Client: My target is ribosome-binding factor A from Sorangium cellulosum: MSGVVKRATRVAERLREDLSNLLRDLRDPRIAGVLVSRVEITDDLQSAKVHVRHEFGAEDAAARRALLKGLEAASGRLRRDVARTMGLRVVPTLRFFYDEGPDAERRIEELLREIKDGSSGERS

The starting binder is an antibody Fv: VH: QVQLVQSGAEVKKPGASVKVSCKGSGYTFKYLYMHWVRQAPGQRLEWIGEINPKPRIAKYNQKFKGRVTLTVDISASTAYMELSSLRSEDTAVYYCARNNSDYDGAVFDIWGQGTLVTVSS VL: DVVMTQSPLSLPVTPGEPASISCRSSQSLVNYSGGNRLNWYLQKPGQSPQLLIYGASNRFSGVPDRFSGSGSGTDFTLKISRVEAEDVGVYYCMQGLQSPYTFGQGTKVEIK

How does it sit on the target?

Consultant: None of these binders has been made or assayed, so every structure and binding effect is a prediction. H: and L: mark the heavy and light chains, each numbered sequentially; unprefixed residues are the target's.

The heavy chain covers a target loop. H:Y31 lies against R30, H:Y33 against R27 and P29, and H:N52 against P29. R27 also forms a salt bridge with H:E50 and a hydrogen bond with H:N99, while CDR-H3 engages R77 and the backbone of D25.

CDR-L1 faces the target's helices. L:N31 and L:R37 meet D25, L:Y32 rests among D18, N21, L22 and T85, and L:S33 reaches D81 and R84.

Client: Let's compare each variant with the best design so far, its parent. What does H:Y31E/H:E50Y do?

Consultant: It is expected to hurt badly, so the parent stays. The variant cannot be placed reliably on the target. It removes both the ring beside R30 and the negative charge paired with R27, and either replacement could be responsible.

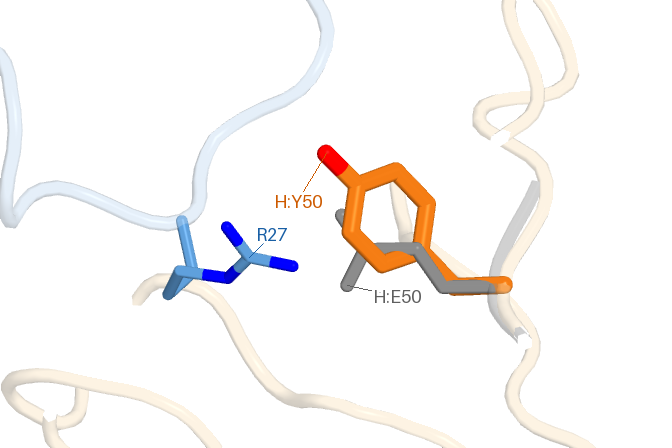
H:E50Y near target R27, overlaid on the parent's pose, with the old side chain gray, the new one orange and target residues blue. The close-ups each come from a single predicted structure, whose polar contacts are dashed; some don't hold up in repeat predictions, and the text doesn't count them.

Client: What about L:N31Y/L:Y32K?

Consultant: Predicted affinity decreases sharply, and no dependable binding mode emerges. In the parent, L:N31 hydrogen-bonds to D25, while L:Y32 hydrogen-bonds to D18 and covers the surface around L22. A bulky ring and a flexible lysine probably cannot reproduce that fit, though their effects cannot be separated. Neither is kept.

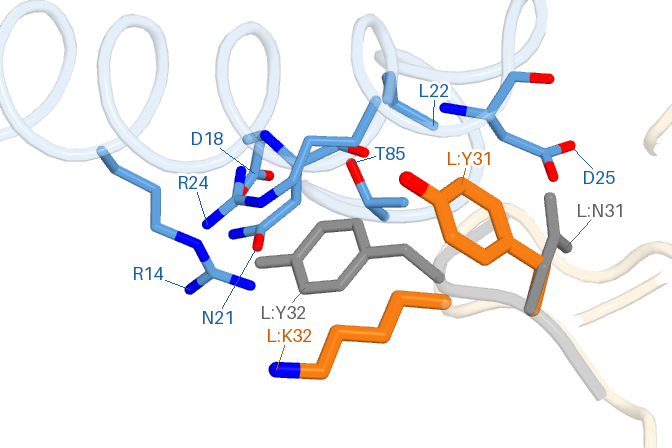
L:N31Y/L:Y32K overlaid on the parent's pose, near target D18, N21, L22, D25 and T85.

Client: And L:R37E?

Consultant: That is predicted to be very harmful and is dropped. L:R37 forms a salt bridge with D25. The variant's placement is uncertain, but reversing the charge plausibly turns attraction into repulsion.

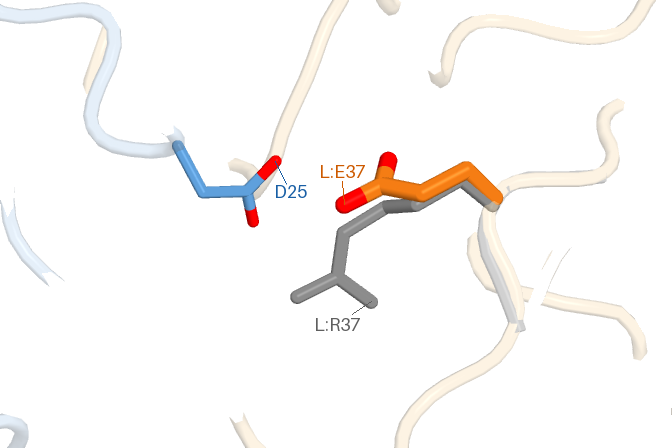
L:R37E overlaid on the parent's pose, beside target D25.

Client: How does H:P55F fare?

Consultant: It is expected to help, and this variant becomes the parent. The CDR-H2 proline has no consistent target contact, whereas phenylalanine reaches A63 in a helix. Covering alanine's small nonpolar side chain likely extends the hydrophobic interface.

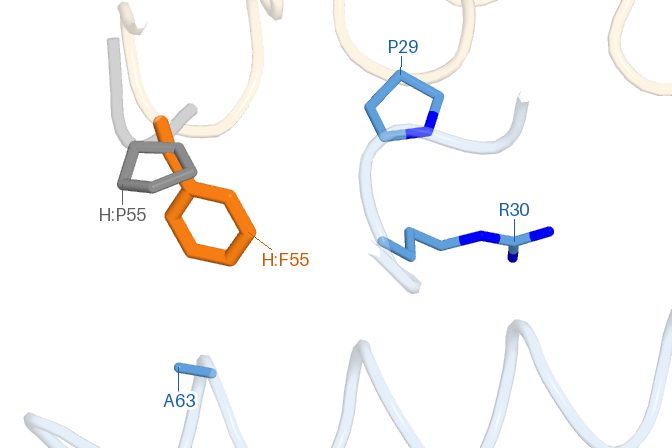
H:P55F with target P29, R30 and A63.

Client: What happens with H:Y33W?

Consultant: Predicted affinity decreases steeply, so tyrosine stays. It fits against R27 and P29, while tryptophan leaves the complex without a trustworthy arrangement. The larger ring may be too bulky for this spot.

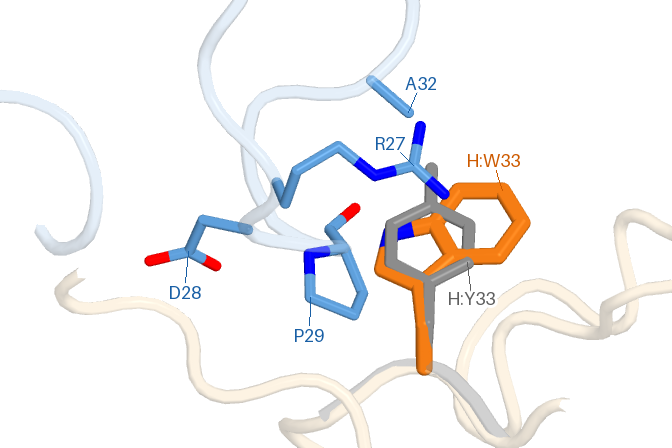
H:Y33W overlaid on the parent's pose, with target R27, D28, P29 and A32.

Client: What about H:F55K?

Consultant: It is expected to hurt, and phenylalanine is retained. Lysine trades the A63 contact for a salt bridge with E59. Elsewhere, H:N52 loses its hydrogen bond to the P29 backbone and L:R37 its bridge to D25, although H:D104 no longer sits close to the similarly charged D25. The new charge pair apparently cannot repay the losses.

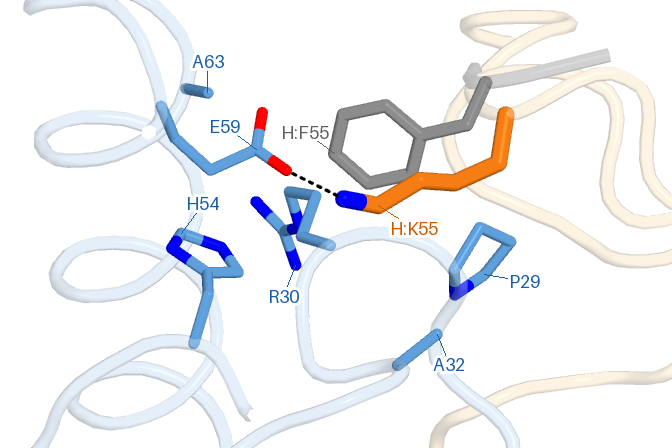
H:F55K with nearby target residues, including E59 and A63.

Client: And H:K30A/H:L32N in CDR-H1?

Consultant: Predicted affinity increases, and both replacements carry forward. Each position only grazes P29, before and after, so their own contacts do not explain the gain. H:K54 now settles against P29, which suggests an indirect adjustment of the loops, but neither replacement can take individual credit.

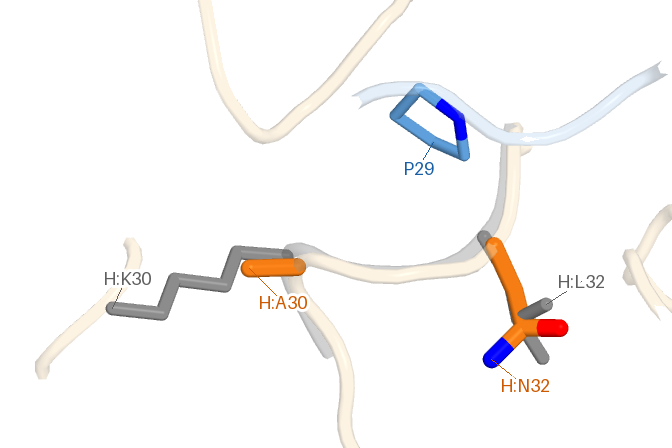
H:K30A/H:L32N near target P29.

Client: What comes of H:P53M/L:S33N?

Consultant: The pair is predicted to be harmful and is set aside. H:P53 rests against P29, while methionine finds no lasting contact. L:N33 preserves serine's contact with D81 and the backbone hydrogen bond to R84, and adds a hydrogen bond to D81. Losing proline's fit or rigidity may outweigh that addition, but the effects are entangled.

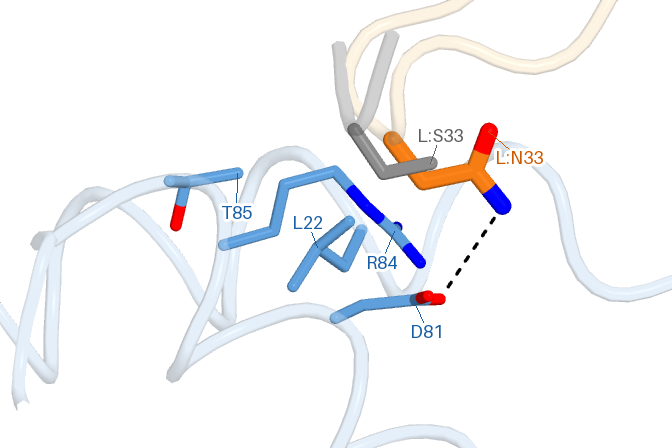
L:S33N with target L22, D81, R84 and T85.

Client: How about H:S101Y/H:D104G in CDR-H3?

Consultant: Predicted affinity decreases, leaving the parent in place. Tyrosine still touches D28, but the backbone hydrogen bond to R77 seen with serine disappears. Glycine removes an acid from near D25 and D81, yet also gives up the salt bridge with R77. A weaker hold on R77 is a plausible cause, and both replacements could contribute.

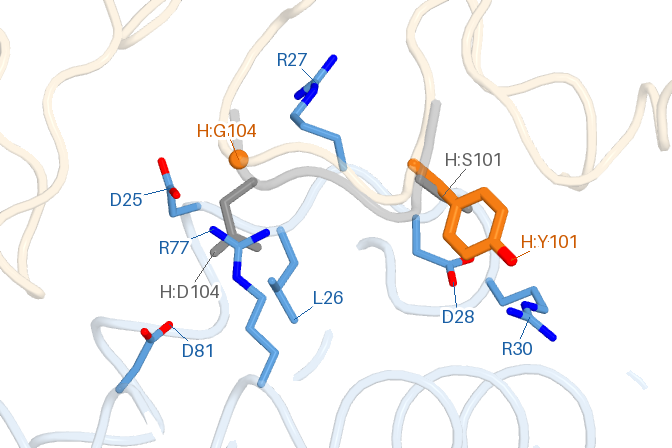
H:S101Y/H:D104G with target residues including D25, D28, R77 and D81.

Client: What does H:Y103F do?

Consultant: It is predicted to be harmless, with no clear gain, so tyrosine remains. In the current parent, this residue only brushes R27 and R77, and phenylalanine does likewise. The hydroxyl seems to contribute little.

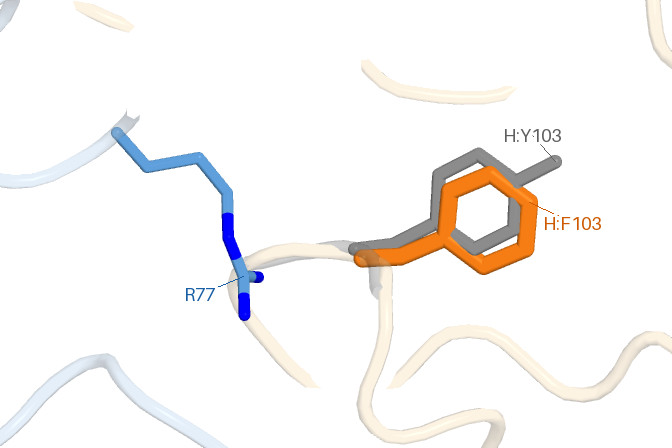
H:Y103F beside target R77.

Client: And H:K54F?

Consultant: This is expected to help, giving a new parent. Lysine lies against P29; phenylalanine keeps that contact and also reaches R30, A63 and A66. Its broad ring spans the target's loop and helix, probably burying nonpolar surface better than a slender, charged side chain can. Its neighbor H:F55 also gains contact with A32.

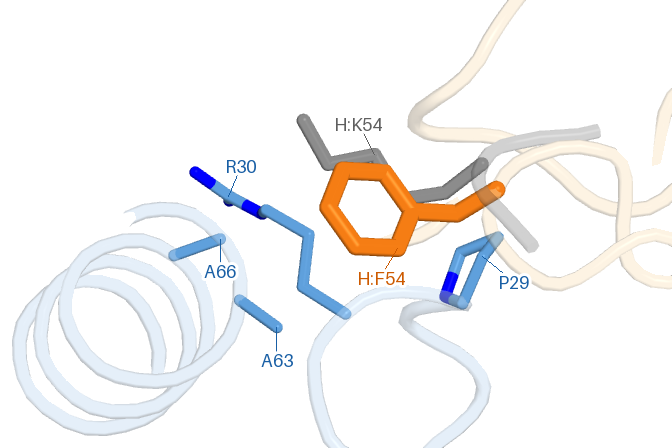
H:K54F with target P29, R30, A63 and A66.

Client: What is the effect of H:N52V?

Consultant: It is expected to hurt severely and is not kept. Valine touches P29 and A32, but its side chain cannot make asparagine's hydrogen bond to the P29 backbone. H:F54 also loses contact with R30, and H:S101 its backbone hydrogen bond to R77. The asparagine may therefore position the target loop for other contacts.

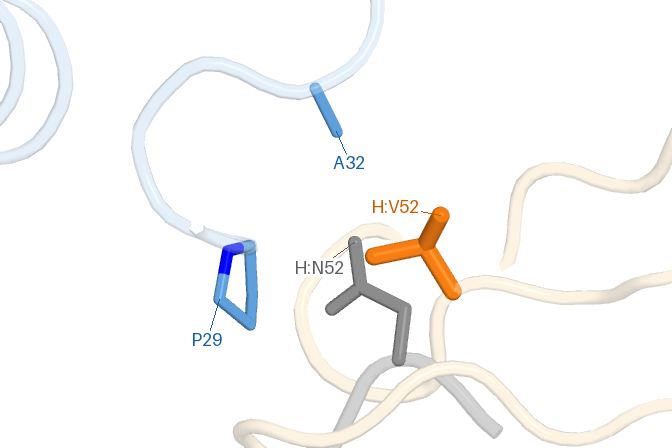
H:N52V with target P29 and A32.

Client: What about H:Y31F?

Consultant: Predicted affinity is essentially unchanged, and the parent stands. Either ring leans against R30, suggesting that this contact does not need the hydroxyl.

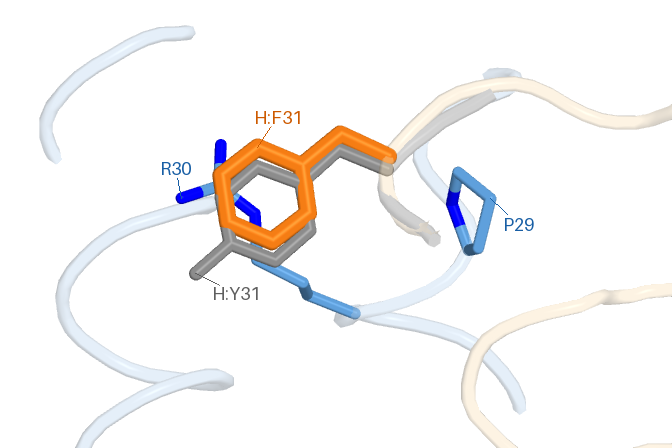
H:Y31F with target P29 and R30.

Client: And L:Y101E in CDR-L3?

Consultant: It is predicted to be roughly neutral and is not adopted. Tyrosine scarcely reaches R27, whereas glutamate forms a salt bridge with it, and H:Y33 gains contact with D28. However, R27 loses its bridge to H:E50 and its hydrogen bond to H:N99, while L:S33 loses its backbone hydrogen bond to R84. The arginine appears to exchange partners without net benefit.

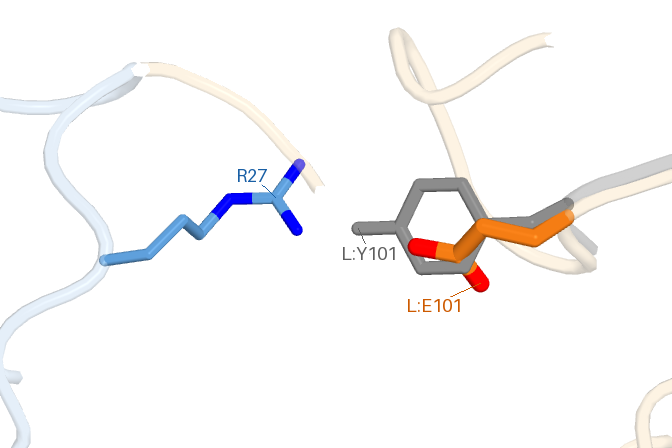
L:Y101E beside target R27.

Client: Which design is best overall?

Consultant: The variant carrying H:K30A/H:L32N/H:K54F/H:P55F, which is predicted to bind far better than the start: VH: QVQLVQSGAEVKKPGASVKVSCKGSGYTFAYNYMHWVRQAPGQRLEWIGEINPFFRIAKYNQKFKGRVTLTVDISASTAYMELSSLRSEDTAVYYCARNNSDYDGAVFDIWGQGTLVTVSS VL: DVVMTQSPLSLPVTPGEPASISCRSSQSLVNYSGGNRLNWYLQKPGQSPQLLIYGASNRFSGVPDRFSGSGSGTDFTLKISRVEAEDVGVYYCMQGLQSPYTFGQGTKVEIK

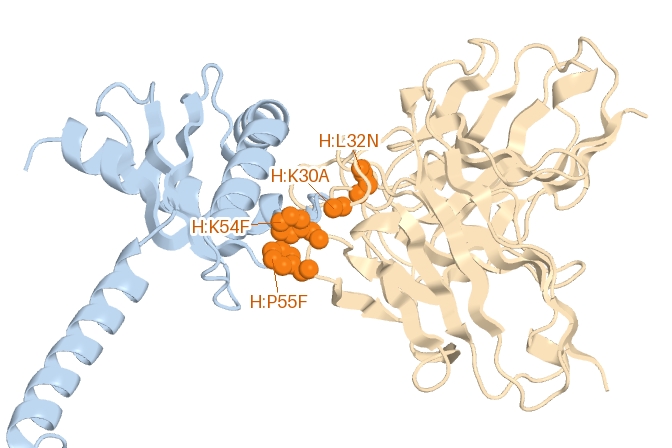
The final complex, with the target pale blue, the binder pale orange and side chains that differ from the start as orange spheres.

Client: So what does this target want from a binder?

Consultant: The predictions favor phenylalanines in CDR-H2, with H:F54 spanning P29, R30, A63 and A66, and H:F55 ending up against A32 and F56. They also favor H:A30 with H:N32, as a pair. Around the target loop, they support the hydrogen-bonding amide of H:N52, tyrosine at H:Y33 and, less certainly, proline at H:P53.

The target's charges are modelled with complementary partners: L:R37 for D25, H:E50 for R27 and H:D104 for R77. H:N99, H:S101, L:N31 and L:Y32 add hydrogen bonds and close packing. Among these, only L:R37 is examined by a lone replacement. The hydroxyls of H:Y31 and H:Y103 each appear optional.

The predictions argue against an acid in place of L:R37, tryptophan for H:Y33, valine for H:N52 and lysine for H:F55. They also caution against valuing a new salt bridge or hydrogen bond without checking which existing contacts are lost alongside it.